Stepwise swaps in an antibody Fv against a Sulfurivirga UPF0250 protein

The target is UPF0250 protein SAMN05443662_0648 from Sulfurivirga: MSIDDTNTNTPENPGQLEFPCDITVKAMGNNTDSFAAEIYDICKTHIPELQEGDMSVKTSSGGKFQSVNVKMNAKSREQLEKLYKDLNDHPDVHMTL

The starting antibody Fv is: VH: EVQLVESGGGLVQPGGSLRLSCAASGFIFNRSLSHWVRQAPGKGLEWVASIVGHVGITSYADSVKGRFTISADTSKNTAYLQMNSLRAEDTAVYYCARVLEDDEDGTILDYWGQGTLVTVSS VL: DIQMTQSPSSLSASVGDRVTITCRASQSNINWLAWYQQKPGKAPKLLIYSDDILYSGVPSRFSGSRSGTDFTLTISSLQPEDFATYYCQQNGSNQVTFGQGTKVEIK

Co-folded model of the target and the binder:
Amino acid sequence: MSIDDTNTNTPENPGQLEFPCDITVKAMGNNTDSFAAEIYDICKTHIPELQEGDMSVKTSSGGKFQSVNVKMNAKSREQLEKLYKDLNDHPDVHMTL
Amino acid sequence: EVQLVESGGGLVQPGGSLRLSCAASGFIFNRSLSHWVRQAPGKGLEWVASIVGHVGITSYADSVKGRFTISADTSKNTAYLQMNSLRAEDTAVYYCARVLEDDEDGTILDYWGQGTLVTVSS
Amino acid sequence: DIQMTQSPSSLSASVGDRVTITCRASQSNINWLAWYQQKPGKAPKLLIYSDDILYSGVPSRFSGSRSGTDFTLTISSLQPEDFATYYCQQNGSNQVTFGQGTKVEIK
């Protein structure tokens, strides 16, 4: 699965992704000084090969929020679900994509 | 023109099942967060379920957990809500709402369908 | 489990009145808040997101603010098209919580 393809590589049934696959995970939340580092730490637990170059951070136009994008090669449904659960359990995370 | 259209509502007996659909037209995004929100007659809005379309990560309200299943078919730009073991209190207009990816400005339910009525009555 | 308590549940007002609706969150560590307008038989429409940012096309008479766990929607000069029910909404971990709604009726 190709990352960031706006017109061709979206899975027809996301519950049936074929692993391994390349995806980008997004966590959006409060713009605290530690948010990006906390998201990186969560992702590193589930993606031992993660490097800082796989992560990008953007700040909302009003400065209230951060969006952290993490590129990964997802190995299994279990890995993906555990990652999203830990991200969604974070108190400063408002949404994951 | 961006549109969300719900379908599949109707009259069903308690314990029955229905499957709702939410078809999007006028745009296609690879990544979206879809929600089902319901409104009982004369009552307020109640969130029901959500799905991250491209990866199939789901969330449910406690009131429907174990009975409802949200799913998506991105090739059809459609989200679904399978409703089983229906109860009288599930009677509501069911809206689908969608968050399009907007990297910087937070997330909002900015696209809503017109709703489909589900009536659970003996 | 975030609960949103909206007040008042209803109010009567005249065209030109200043209207204030309050939404209170049960927990102090609160994500951003949005406000929606709903007219009978229609889907909700977004007014304000991120506590105080007007959605595109929303008139400037609408404003939002936050003080701690209290959030306020203000309509500075009520217009005939503003008679509707208003809901606050918060996200949390892809879960959504709505307030109970405030019906604004013509006096």

Binder residues carry H: for the heavy chain or L: for the light chain, and target residues have no prefix. Numbering runs sequentially along each chain, without an antibody scheme.

The site includes a helical face with Arg77, Leu80, Glu81 and Tyr84, which meets CDR-H2 together with nearby Leu17. The target's last strand, His94 to Leu97, touches both antibody chains. Elsewhere, Lys26, Lys58 and Ser61 face CDR-H3, while Lys64 and Phe65 face the light chain.

All structures here are predicted, and every change in binding is a computer model's judgment of them, not a measurement. Each step makes one or more swaps in the best design so far, the incumbent.

1. The first swaps are H:Thr107→Asn/L:Ser93→Asp/L:Asn94→Thr. H:Thr107 has no steady contact, whereas in CDR-L3, L:Ser93 hydrogen-bonds to Asn88 and His94, and L:Asn94 to Thr96. The variant underperforms the starting design in silico and is dropped. Neither new light-chain residue holds on to the target, and H:Asn107 only grazes Met95. Losing the CDR-L3 hydrogen bonds is a likely cause, though no single swap can be blamed.

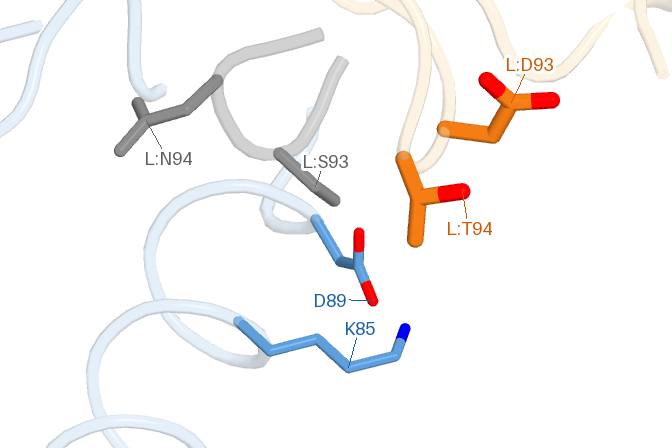
L:Ser93→Asp/L:Asn94→Thr near Lys85 and Asp89, with the old binder overlaid on the new pose, old side chains gray, new ones orange and target residues blue. Here and below, any dashes link polar atoms that lie close in one sampled model; some don't hold up in repeat predictions, and the text doesn't count them.

2. Next comes H:Val55→Met/H:Gly56→Arg/L:Ser93→Tyr. In CDR-H2, H:Val55 rests against Leu17, Leu80 and Tyr84 and bonds to Arg77 through its backbone, while H:Gly56 skims Pro14, Gly15 and Arg77. L:Ser93 holds Asn88 and His94. In silico, the trio underperforms by a wide margin. The model finds no reliable placement, so there are no new contacts to read. All three residues grow, which may crowd the interface.

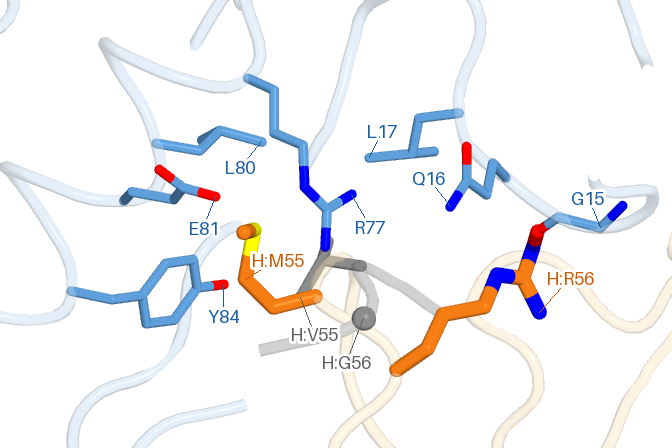
H:Val55→Met/H:Gly56→Arg with Leu17, Arg77, Leu80 and Tyr84.

3. H:Gly56→Ile changes only the glycine lying lightly against Pro14, Gly15 and Arg77. It underperforms the incumbent heavily in silico. The isoleucine reaches Leu80, but the binder shifts, H:Leu33 and H:Val99 leave Met95, and H:Asp105 loses its bond to the Ser61 backbone. This position probably needs glycine's small size or backbone freedom, so one new hydrophobic contact comes at the expense of others.

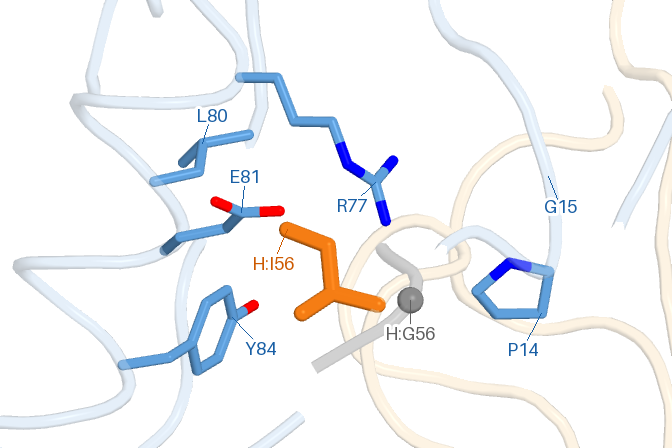
H:Gly56→Ile among Pro14, Gly15, Arg77 and Leu80.

4. H:Val55→Gln puts an amide where valine touches Leu17, Leu80 and Tyr84. The design underperforms severely in silico, and no trustworthy pose emerges. A plausible reason is that this greasy patch offers a polar side chain few hydrogen bonds in return for the water it must shed.

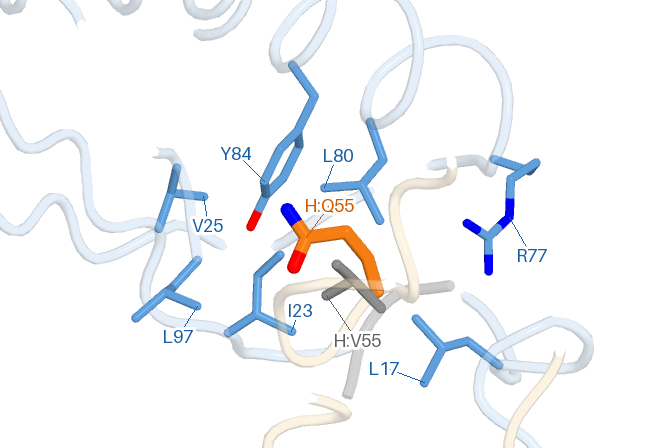
H:Val55→Gln, overlaid on the earlier pose, with Leu17, Leu80 and Tyr84.

5. This step combines H:Val55→Ile/H:Glu104→Asp/L:Trp32→Asn. The valine sits in that same patch, H:Glu104 of CDR-H3 leans on Lys58, and L:Trp32 of CDR-L1 lies against Phe65 and His94. The combination outperforms the starting design in silico and becomes the incumbent. H:Ile55 keeps Leu17, Tyr84 and the Arg77 bond, H:Asp104 takes over from H:Asp105 in bonding to the Ser61 backbone, and L:Asn32 still meets Phe65 and His94. New hydrogen bonds link H:Asp103 to Ser67, L:Asn29 to Pro91 and L:Asn31 to Asn30. Isoleucine preserves valine's branched, nonpolar character, and removing the bulky tryptophan may let CDR-L1 settle closer, but the credit cannot be divided.

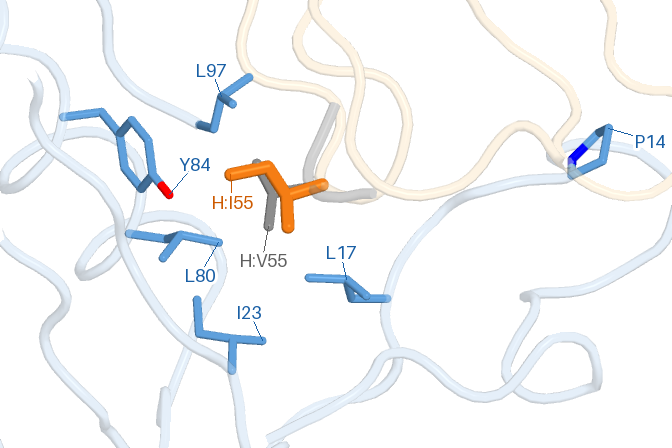
H:Val55→Ile with Leu17, Ile23, Leu80 and Tyr84.

6. The swaps here are H:Asp103→Ser/H:Asp104→Glu/L:Asn31→Tyr. H:Asp103 forms salt bridges with Lys26 and Lys58 and bonds to Ser67, H:Asp104 bonds to Ser61, and L:Asn31 bonds to Asn30, His94 and Lys64. Together they underperform in silico. H:Ser103 hardly reaches the target, and L:Tyr31 lies against Asn30 and His94 without hydrogen bonds. H:Glu104 pairs with Lys26, while H:Glu101 loses its own bridge to that lysine. Either disturbed polar network could account for the drop.

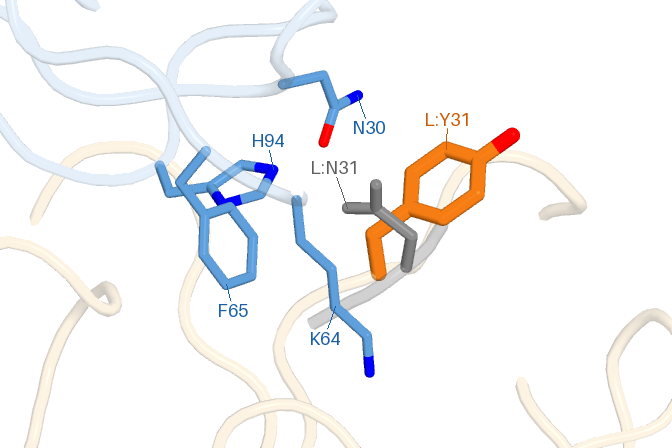
L:Asn31→Tyr beside Asn30, Lys64, Phe65 and His94.

7. H:Leu33→Tyr replaces the CDR-H1 leucine resting on Met95. In silico it underperforms badly, and the complex can no longer be modelled with confidence. The likeliest reading is that the space beside Met95 suits an aliphatic side chain and cannot take a longer, rigid ring with a hydroxyl.

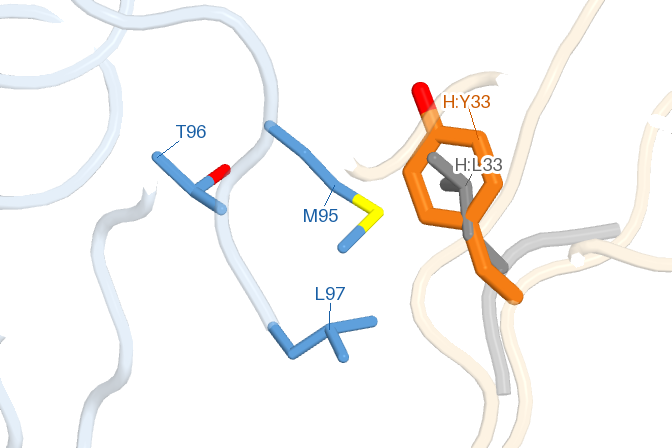
H:Leu33→Tyr, overlaid on the earlier pose, with Met95, Thr96 and Leu97.

8. H:Asp103→Pro exchanges the CDR-H3 aspartate that engages Lys26, Lys58 and Ser67. This variant outperforms the incumbent in silico and is carried forward. Proline gives up those interactions and merely brushes Ser60. The gains appear elsewhere: the backbones of H:His54 and H:Gly56 bond to Gln16 and Arg77 respectively, and framework residue H:Ser71 meets Pro14, although L:Asn31 loses its His94 bond. Proline may hold the loop in a shape that seats the whole Fv better. Salt bridges can also be worth less than they appear, since water competes for both partners.

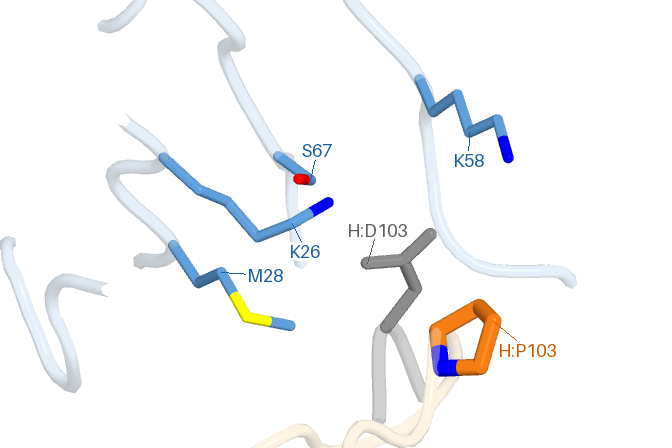
H:Asp103→Pro with Lys26, Met28, Lys58 and Ser67.

9. L:Ile30→Asp alters a CDR-L1 residue with no consistent target contact. It underperforms the new incumbent in silico. The aspartate only skims Asn30 and His94, yet the pose moves and CDR-H2 loses contacts with Pro14, Gln16 and Arg77, while L:Asp52 gains a salt bridge to Lys64. The isoleucine may support its own loop from within, a job that a charged residue does poorly.

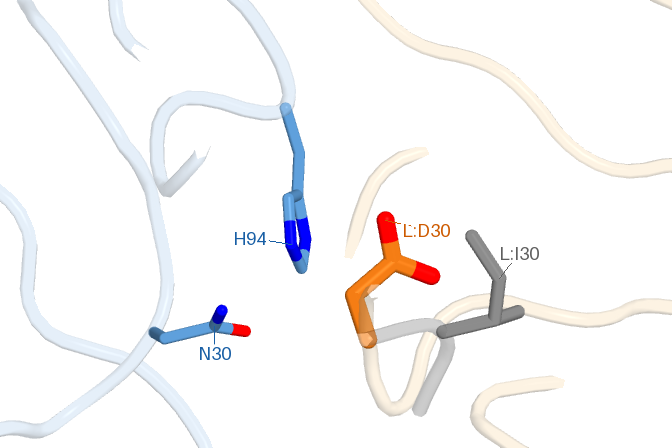
L:Ile30→Asp near Asn30 and His94.

10. L:Ser93→Gly trims a residue that touches and hydrogen-bonds to Asn88, and whose backbone pairs with Val93 and His94. The result is about level in silico, so the incumbent stays. Glycine keeps the Val93 backbone bond and L:Asn31 regains His94, while H:Asp104 releases Ser60 and Ser61. The serine side chain appears dispensable when some backbone pairing survives.

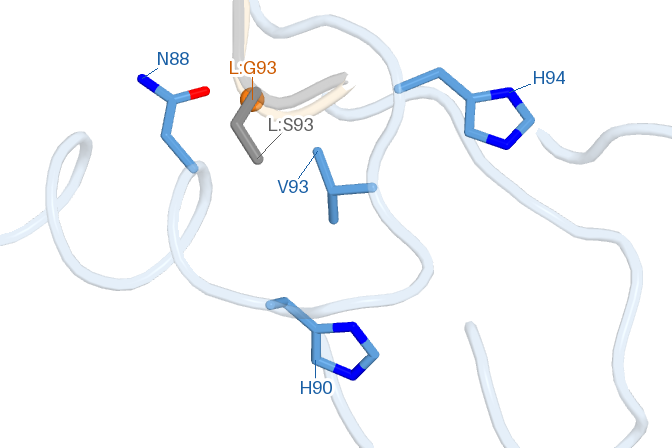
L:Ser93→Gly with Asn88, His90, Val93 and His94.

11. H:Glu101→Asp shortens the CDR-H3 acid that forms a salt bridge with Lys26. The shorter version underperforms in silico. Aspartate makes no lasting target contact, and CDR-H2 loosens at Pro14, Gln16 and Arg77. Because the charge is unchanged, reach is the probable issue: glutamate's extra methylene brings the carboxylate to the lysine.

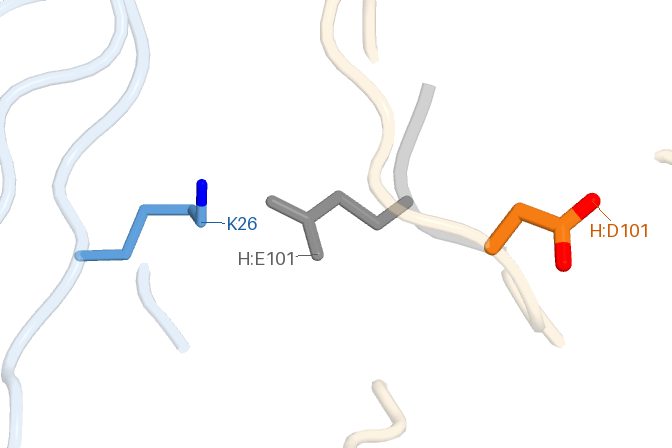
H:Glu101→Asp with Lys26.

12. L:Gly92→Thr adds a side chain where CDR-L3 just grazes Val93 and His94. In silico it roughly matches the incumbent and is not kept. Threonine touches the same pair just as faintly. L:Ser93 gains a bond to Val93, and the heavy chain loses bonds to Gln16. There seems to be room here, but little for a side chain to grip.

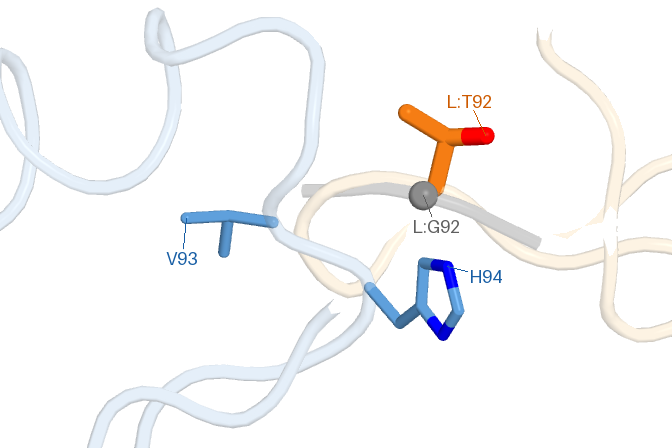
L:Gly92→Thr beside Val93 and His94.

13. H:Ile57→Leu moves the branch point of a CDR-H2 side chain lying across Leu80, Glu81 and Tyr84. The variant underperforms sharply in silico. Leucine retains Leu80 and Tyr84 but loses Glu81. The binder also shifts, separating H:Ile55 from Leu17 and breaking the backbone bond between H:Ala72 and Pro14. Size and hydrophobicity hardly change, so this face apparently selects for shape.

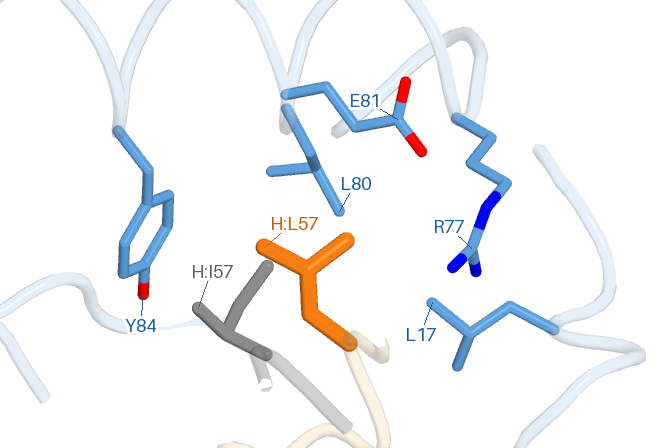
H:Ile57→Leu with Leu17, Leu80, Glu81 and Tyr84.

14. H:Val52→Ile enlarges the CDR-H2 residue that sits against Leu97. The two designs perform about equally in silico, and valine stays. Isoleucine keeps Leu97 and adds Tyr84, but backbone hydrogen bonds to Gln16 and Arg77 disappear elsewhere. The extra carbon evidently fits, and the gains and losses may cancel.

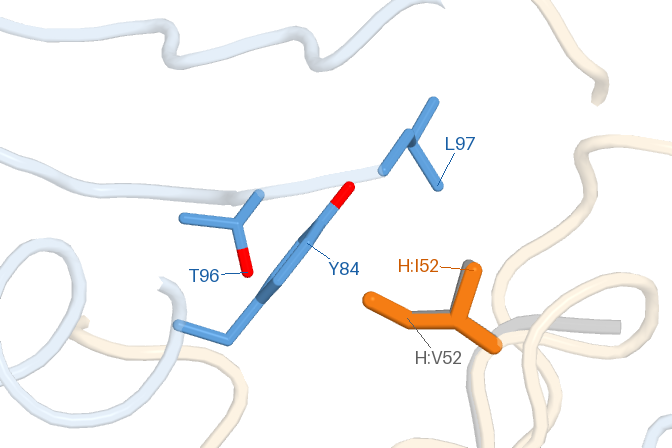
H:Val52→Ile with Tyr84, Thr96 and Leu97.

15. L:Asn32→Asp puts a charge on the residue that touches Phe65 and His94 and hydrogen-bonds to the latter. In silico, this underperforms the incumbent. Aspartate still touches His94 but loses both the hydrogen bond and Phe65. A neutral amide probably suits these rings better, since it can donate a hydrogen bond and costs less to shield from water.

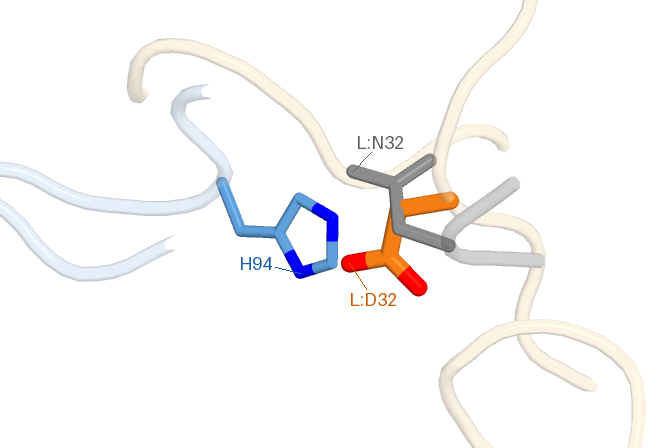
L:Asn32→Asp beside His94, with the old binder overlaid on the new pose.

16. H:Ser32→Lys changes a CDR-H1 residue in only glancing contact with Leu97. It underperforms in silico by a large margin. Lysine touches Leu97 just as lightly, while CDR-H3 picks up contacts with Met95, Leu97 and Lys26, and CDR-H2 loses some with Pro14, Gln16 and Leu80. The lysine's own contacts do not explain the drop, though a long, charged side chain may disturb the neighbouring loops.

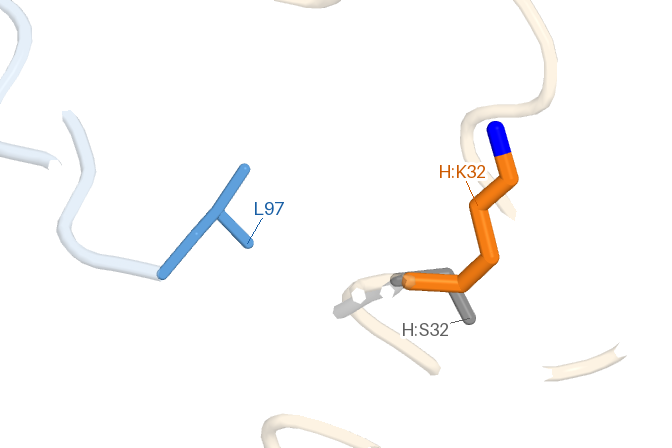
H:Ser32→Lys near Leu97.

17. H:Gly106→Pro/L:Asn91→Ser/L:Ser93→Gly spans both CDR3 loops. H:Gly106 skims Met28 and Met95, L:Asn91 grazes His94, and L:Ser93 bonds to Asn88, Val93 and His94. The set comes out about even in silico, leaving the incumbent in place. H:Pro106 nestles against Met28, Phe65, His94 and Met95, L:Ser91 adds a backbone bond to His94, and L:Gly93 keeps the backbone pairing. However, the Asn88 contact goes, and CDR-H2 loses contacts with Pro14, Gln16 and Arg77, which may offset the richer local packing.

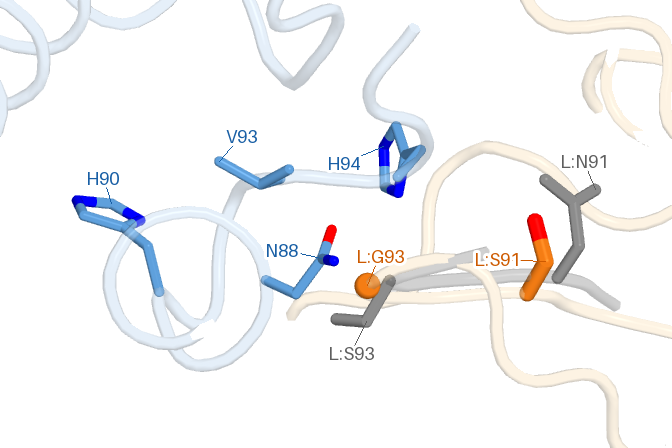
L:Asn91→Ser/L:Ser93→Gly with Asn88, His90, Val93 and His94.

The best design overall is the one from step 8, which carries H:Val55→Ile/H:Asp103→Pro/H:Glu104→Asp/L:Trp32→Asn. It outperforms the start in silico and has a confidently predicted interface. Its sequence is: VH: EVQLVESGGGLVQPGGSLRLSCAASGFIFNRSLSHWVRQAPGKGLEWVASIVGHIGITSYADSVKGRFTISADTSKNTAYLQMNSLRAEDTAVYYCARVLEDPDDGTILDYWGQGTLVTVSS VL: DIQMTQSPSSLSASVGDRVTITCRASQSNINNLAWYQQKPGKAPKLLIYSDDILYSGVPSRFSGSRSGTDFTLTISSLQPEDFATYYCQQNGSNQVTFGQGTKVEIK

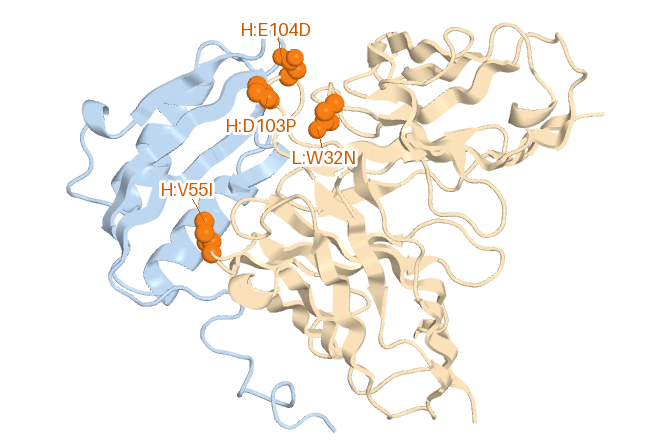
The final complex, with the target pale blue, the binder pale orange and side chains that differ from the start as orange spheres.

Against this target, the predictions favor a closely fitted hydrophobic CDR-H2 over Leu17, Leu80 and Tyr84. That means a β-branched, nonpolar residue at H:55, glycine at H:56 and isoleucine at H:57. On the last strand, they favor leucine at H:33 against Met95 and either valine or isoleucine at H:52 against Leu97, with CDR-L3 hydrogen-bonding along Val93, His94 and Thr96.

Around that core, the model prefers the reach of glutamate at H:101 for Lys26, proline over aspartate at H:103, and asparagine over aspartate at L:32 beside Phe65 and His94. The best design also uses H:Asp104, L:Asn31 and L:Asn94 for hydrogen bonds, though none is tested alone. Threonine at L:92 and glycine at L:93 are tolerated without predicted gain.

The predictions argue most strongly against glutamine at H:55, bulk at H:56, leucine at H:57, tyrosine at H:33 and lysine at H:32. They also disfavor new acids at L:30 and L:32. Even residues that scarcely touch the target can change the predicted binding, so judge each swap by what happens across the whole interface.